Shaping a Helical Minibinder for a DUF503 Protein

The target was a DUF503 domain-containing protein from a Bacillota bacterium, with the sequence: MVVGTLRVTLSLDGAQSLKEKRRIVQSLVQRLHNEFPVSVSEVDDHEVWTRATLGVAYVSNDGRHADRVLAQVVRYLEREREAYVVDYEVEIR

The starting binder had 84 residues: SEEEARQRELRELRGELREVRERRESVLGDVPELKAELAAAEASGDEEETERVRRRLRRAQHQAETAEKLAKRKARLIESVEAQ

The predicted pose of the binder on its target:
Amino acid sequence: MVVGTLRVTLSLDGAQSLKEKRRIVQSLVQRLHNEFPVSVSEVDDHEVWTRATLGVAYVSNDGRHADRVLAQVVRYLEREREAYVVDYEVEIR
Amino acid sequence: SEEEARQRELRELRGELREVRERRESVLGDVPELKAELAAAEASGDEEETERVRRRLRRAQHQAETAEKLAKRKARLIESVEAQ
Repeated sequence: MVVGTLRVTLSLDGAQSLKEKRRIVQSLVQRLHNEFPVSVSEVDDHEVWTRATLGVAYVSNDGRHADRVLAQVVRYLEREREAYVVDYEVEIR
Repeated sequence: SEEEARQRELRELRGELREVRERRESVLGDVPELKAELAAAEASGDEEETERVRRRLRRAQHQAETAEKLAKRKARLIESVEAQ
């Protein structure tokens, strides 16, 4: 059993309030849950409206498959218009 | 068959790698124009326009950096699958 984790930092280019950021982040989290077999949560920067940090976890029997799934999550996030990926870290354990 | 599944995975991974590399090149192609726009905005003294163009440039640079990281990881995965 392997666990893949992804920590992704997003910049929210157009957000002008915490309320607007939270709407954007909540939408992203819900869409990620719908599109991928992953667990997703905002894990840092809760009180900063210009940045969001998401944590993603995936359980698999195969580390290469876990890596691929998490890379697909990053690619999906890069299509987002209301936020963009600044950095990410993937760990397979 | 297992070999057929492996070859399908390789084709998918190689296609994905190509797409990421093309995206990186497209984003990098925008950078010289964005740098010129930034310089012009700075020279004009329009702080709001300067910050708007600076944000666009930072976004492009981060998108290119992210695509490069993703391409490197995908290339390593392809090598691993090929070595089986």

The site combined a target helix, running from Arg64 to Glu78, with a strand bearing Tyr84 to Ile92 and loop residues including Asp13, Glu80 and Arg81. The binder's first helix faced the target helix, while its second reached across helix, strand and loops. All structures and outcomes here are model predictions, and experiments might show otherwise.

The first trial was H62I, with which the binder's predicted association with the target deteriorated. His62, on the second helix, had rested against the target's Tyr84 and Val86. The variant could not be placed reliably, suggesting that branched isoleucine suited this strand surface less well than a flat ring.

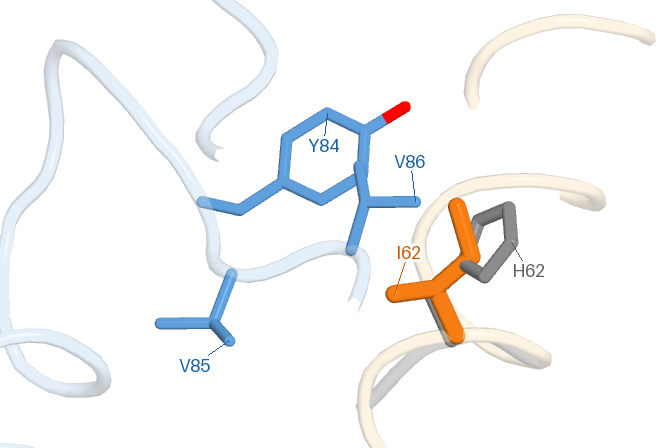
H62I overlaid on the earlier pose near the target's Tyr84, Val85 and Val86, with the old side chain gray, the new one orange and target residues blue. Dashes in these pictures mark polar contacts in a single prediction; the discussion ignores those that don't recur across predictions.

Per the model, E12F probably impaired recognition of the target. Glu12, on the binder's first helix, had no consistent partner, so no lost contact explained why the variant's position became uncertain. A bulky, nonpolar ring may have been a poor match for this arginine-rich face.

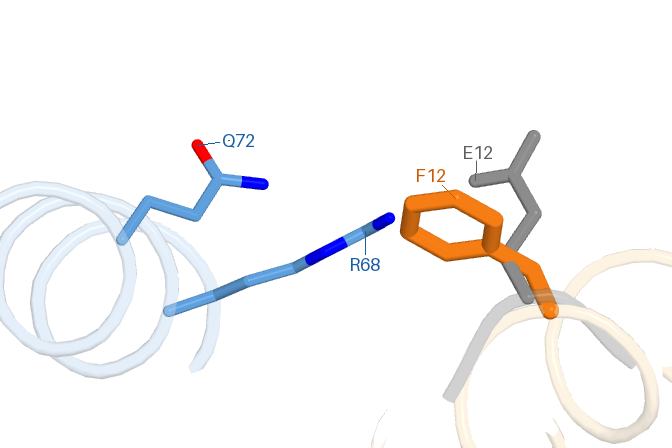
E12F overlaid on the earlier pose near the target's Arg68 and Gln72.

E19L was predicted to render the binder less potent than the best design so far, still the starting one. Glu19, on the first helix, had formed a salt bridge with the target's Arg75. Leucine cannot supply that opposite charge, which may be why no dependable binding arrangement emerged.

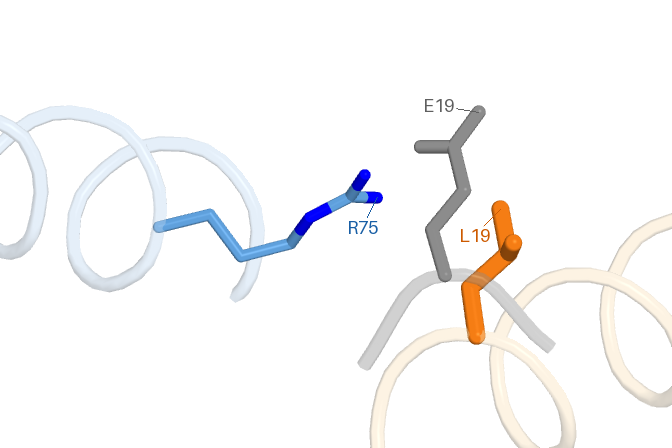
E19L beside the target's Arg75.

Against the target, Q63Y made for a worse binder in the prediction. Gln63, on the second helix, had only grazed the target's Glu78. Tyrosine left the complex poorly defined, perhaps because its ring was too large for the space.

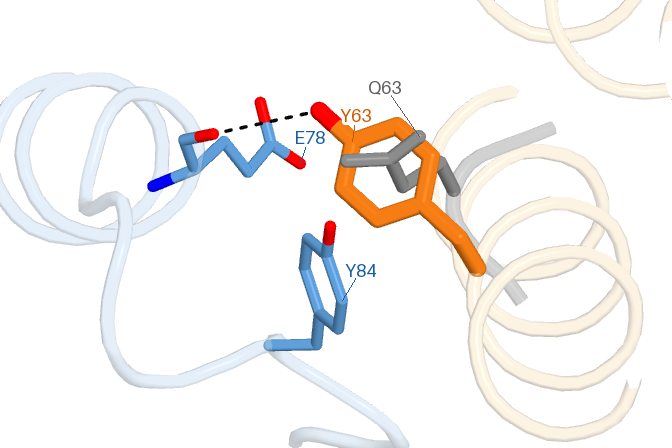
Q63Y near the target's Glu78 and Tyr84.

Tested together, V20I and S80E would be expected to come out far ahead of the best design so far. Val20, on the first helix, had lacked a lasting contact, whereas the longer isoleucine reached the target's Arg75, whose hydrocarbon stem can support nonpolar packing. On the second helix, Ser80 had brushed the target's Arg64, and glutamate there found no regular partner. Elsewhere, the binder's Glu9 gained a salt bridge to Arg64, and its Arg59 gained packing against Arg81 and a hydrogen bond to the Ala83 backbone. Neither swap was tried alone, so the credit could not be divided. Both were carried forward.

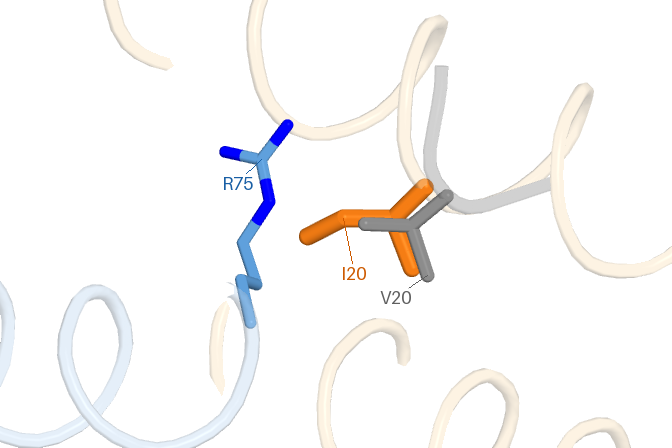
V20I beside the target's Arg75.

With L70V, the computed association deteriorated sharply. Leu70, on the second helix, had nestled against the target's Ala71, Val74 and Tyr88, with a backbone hydrogen bond to Tyr88. The valine variant had no reliable placement. Shorter and less favorable in helices, valine probably failed to fill this hydrophobic patch.

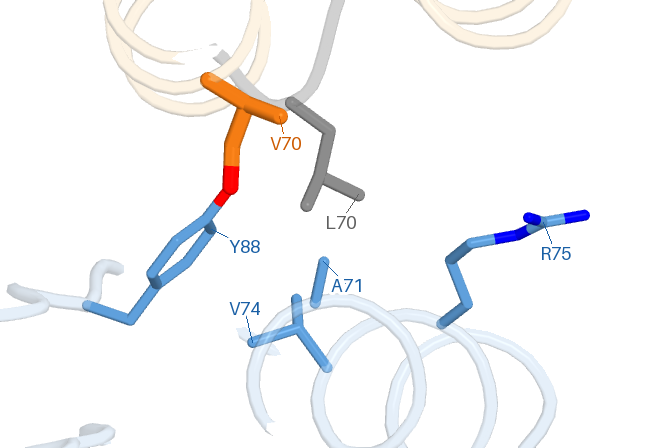
L70V among the target's Ala71, Val74, Arg75 and Tyr88.

According to the model, L77E probably impaired recognition severely. Leu77, late in the second helix, had lain against the target's Arg64 and Arg68. Glutamate might seem a natural partner for them, yet the complex became uncertain. Leucine's fit against their stems may have mattered more than charge, and the target's nearby Asp67 could have repelled an acid.

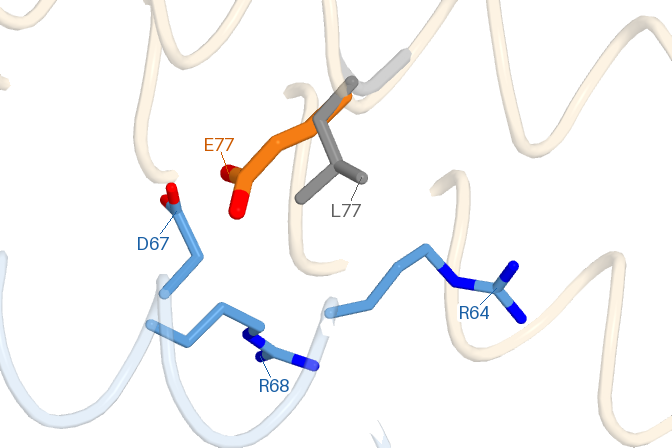
L77E overlaid on the earlier pose near the target's Arg64, Asp67 and Arg68.

L13I appeared in the prediction to leave the binder less potent than the best design so far. Leu13, on the first helix, had packed against the target's Arg68, which isoleucine only skimmed. The two side chains are isomers, so shape was the likely cause.

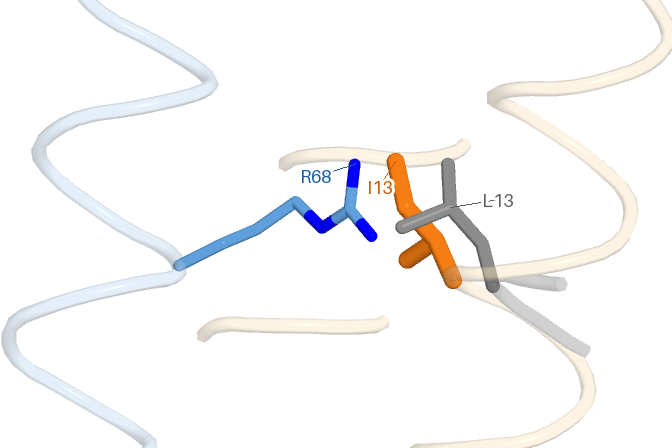
L13I beside the target's Arg68.

L77Y made for a worse modelled binder against this target. Tyrosine kept leucine's contact with the target's Arg64 but lost the one with Arg68. Taken with the glutamate result, this suggested that the position preferred a moderately sized aliphatic side chain.

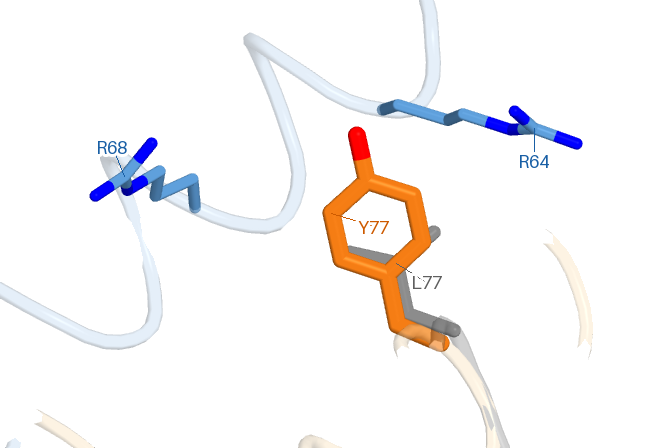
L77Y near the target's Arg64 and Arg68.

If tested, E12I would be expected to fall far behind the best design so far. In that design, unlike the starting one, the binder's Glu12 formed a salt bridge with the target's Arg68. Isoleucine removed the charge, and the model could no longer settle the complex. Both nonpolar replacements here thus pointed to a preference for the acid.

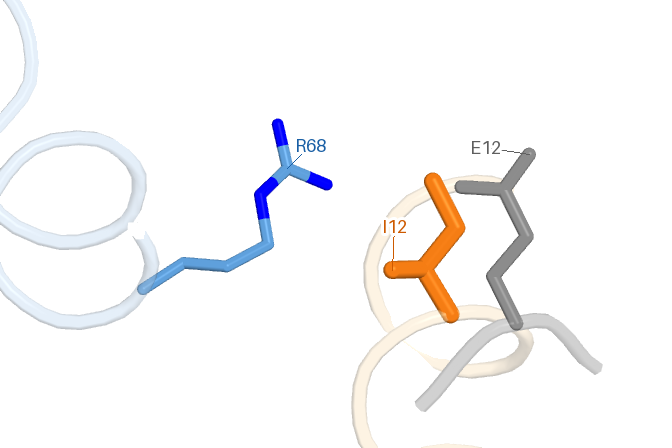
E12I beside the target's Arg68.

With K69F, predicted association worsened greatly. Lys69, on the second helix, had made a salt bridge with the target's Asp87, packed against Tyr88 and hydrogen-bonded to its backbone. A phenylalanine side chain can pack but offers neither polar interaction, a plausible reason that no convincing complex was found.

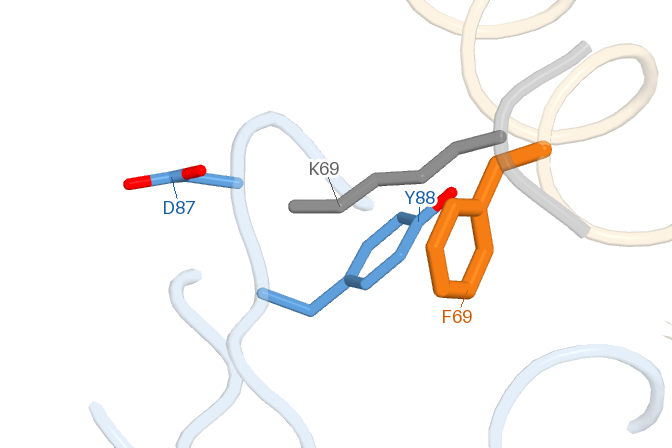
K69F near the target's Asp87 and Tyr88.

Per the model, R58S probably weakened recognition. Arg58, on the second helix, had formed a salt bridge with the target's loop residue Asp13. Serine made a hydrogen bond to the target's Tyr84 instead, apparently too little to replace the charge pair.

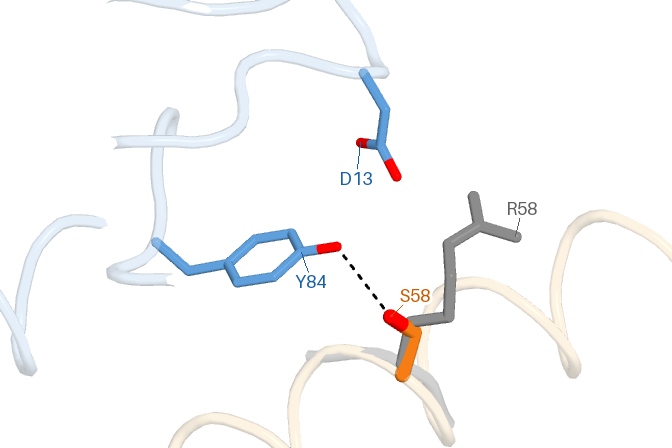
R58S near the target's Asp13 and Tyr84.

T66I was predicted to render the binder more potent than the best design so far. Thr66, on the second helix, had touched the target's Glu78, Val85 and Tyr88. Isoleucine kept these contacts and added Asp87, although the binder's Arg59 lost its hydrogen bond to the Ala83 backbone. Exchanging a hydroxyl for more hydrocarbon probably improved the fit against valine and tyrosine. The swap was kept.

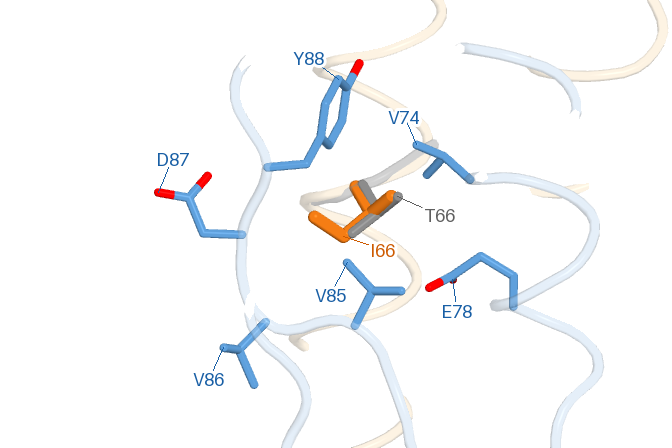
T66I among the target's Val74, Glu78, Val85, Val86, Asp87 and Tyr88.

H62M and L70V together made for a far worse binder in the computation. His62 had still rested on the target's Tyr84 and Val86, and Leu70 on Ala71, Val74, Tyr88 and now Arg75. The variant could not be positioned with confidence. Since L70V alone had been very damaging earlier, it could account for the result, leaving methionine's own effect unknown.

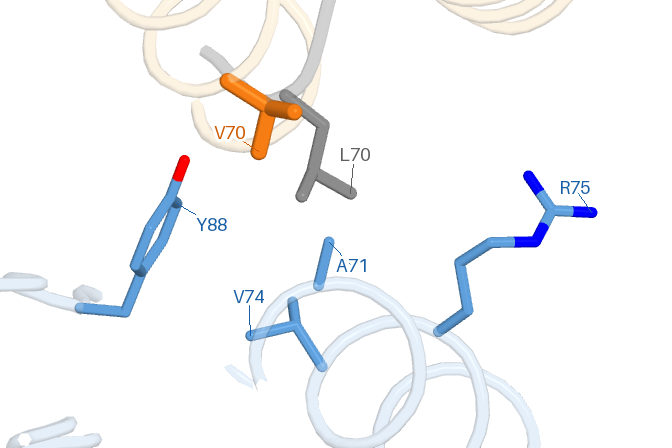
L70V among the target's Ala71, Val74, Arg75 and Tyr88.

Put to the test, Q63N would be expected to come out ahead of the best design so far. Where glutamine had grazed the target's Glu78, the shorter asparagine sat against it. The binder's Arg23 gained packing and a salt bridge with Glu78, and its Glu16 packed against Arg68, while Leu13 lost contact with Arg68 and Ile66 with Glu78. A compact side chain may have let the surfaces settle together, consistent with tyrosine's poor showing here. The swap was carried forward.

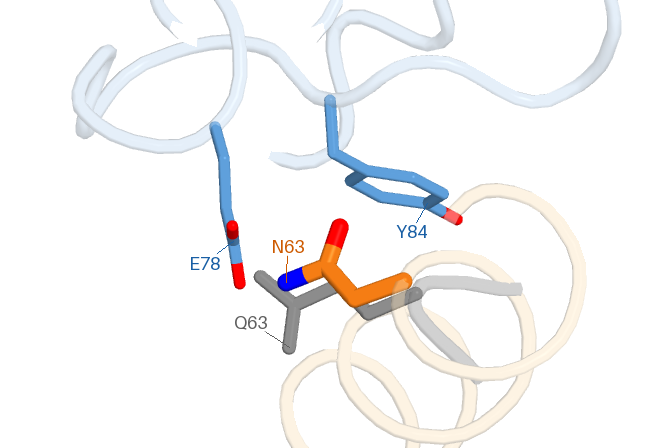
Q63N near the target's Glu78 and Tyr84.

With L13F and V81A together, predicted association seemed to hold about level. Leu13 by then had no persistent contact, and phenylalanine reached the target's Arg64. Near the end of the second helix, alanine gave up Val81's packing against that same arginine. The binder's Glu9 also came close to the like-charged target residue Asp62. Gains and losses may have cancelled, and neither swap was kept.

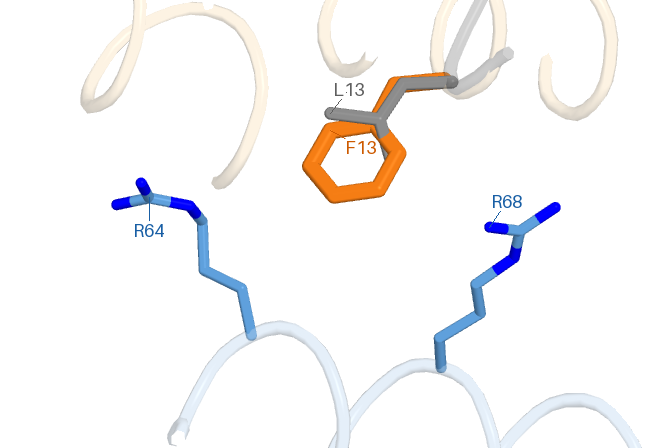
L13F near the target's Arg64 and Arg68.

The best design overall carried V20I, Q63N, T66I and S80E, and was predicted to bind far better than the start, with a confidently modelled interface. Its sequence was: SEEEARQRELRELRGELREIRERRESVLGDVPELKAELAAAEASGDEEETERVRRRLRRAQHNAEIAEKLAKRKARLIEEVEAQ

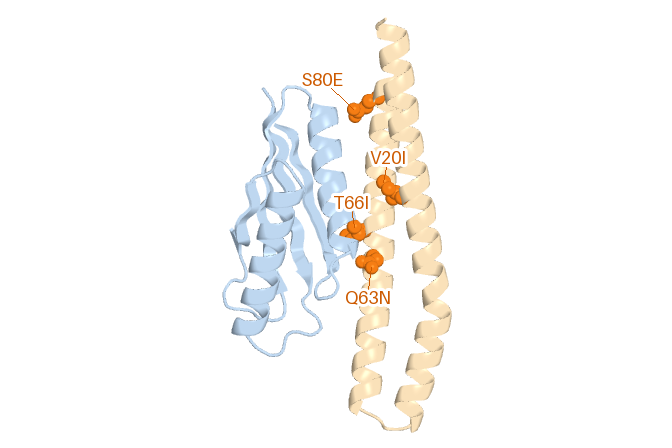
The final complex, with the target pale blue, the binder pale orange and side chains that differ from the start as orange spheres.

The predictions favored a nonpolar center on the binder's second helix: Leu70 against the target's Ala71, Val74 and Tyr88, and Ile66 against Val85, Asp87 and Tyr88. Beside these, they favored His62 over Tyr84 and Val86, compact Asn63 at Glu78, and Leu77, which finally rested on Asp67. On the first helix, Ile20 packed against Arg75, though its benefit was seen only alongside Glu80.

Around this center, the preferred designs matched the target's charges. The binder's Glu9, Glu12, Glu16 and Glu19 met Arg64, Arg68 and Arg75, while its Arg23, Lys69 and Arg73 met Glu78, Asp87 and Asp67. Binder Arg59 held the backbone of Glu80 and Ala83, and Arg58 was preferred to serine, although its salt bridge was absent from the final model. The predictions argued against nonpolar replacements at binder positions 12, 19 and 69, beta-branched residues at 13, 62 and 70, tyrosine at 63 or 77, and an acid at 77, even with arginines nearby.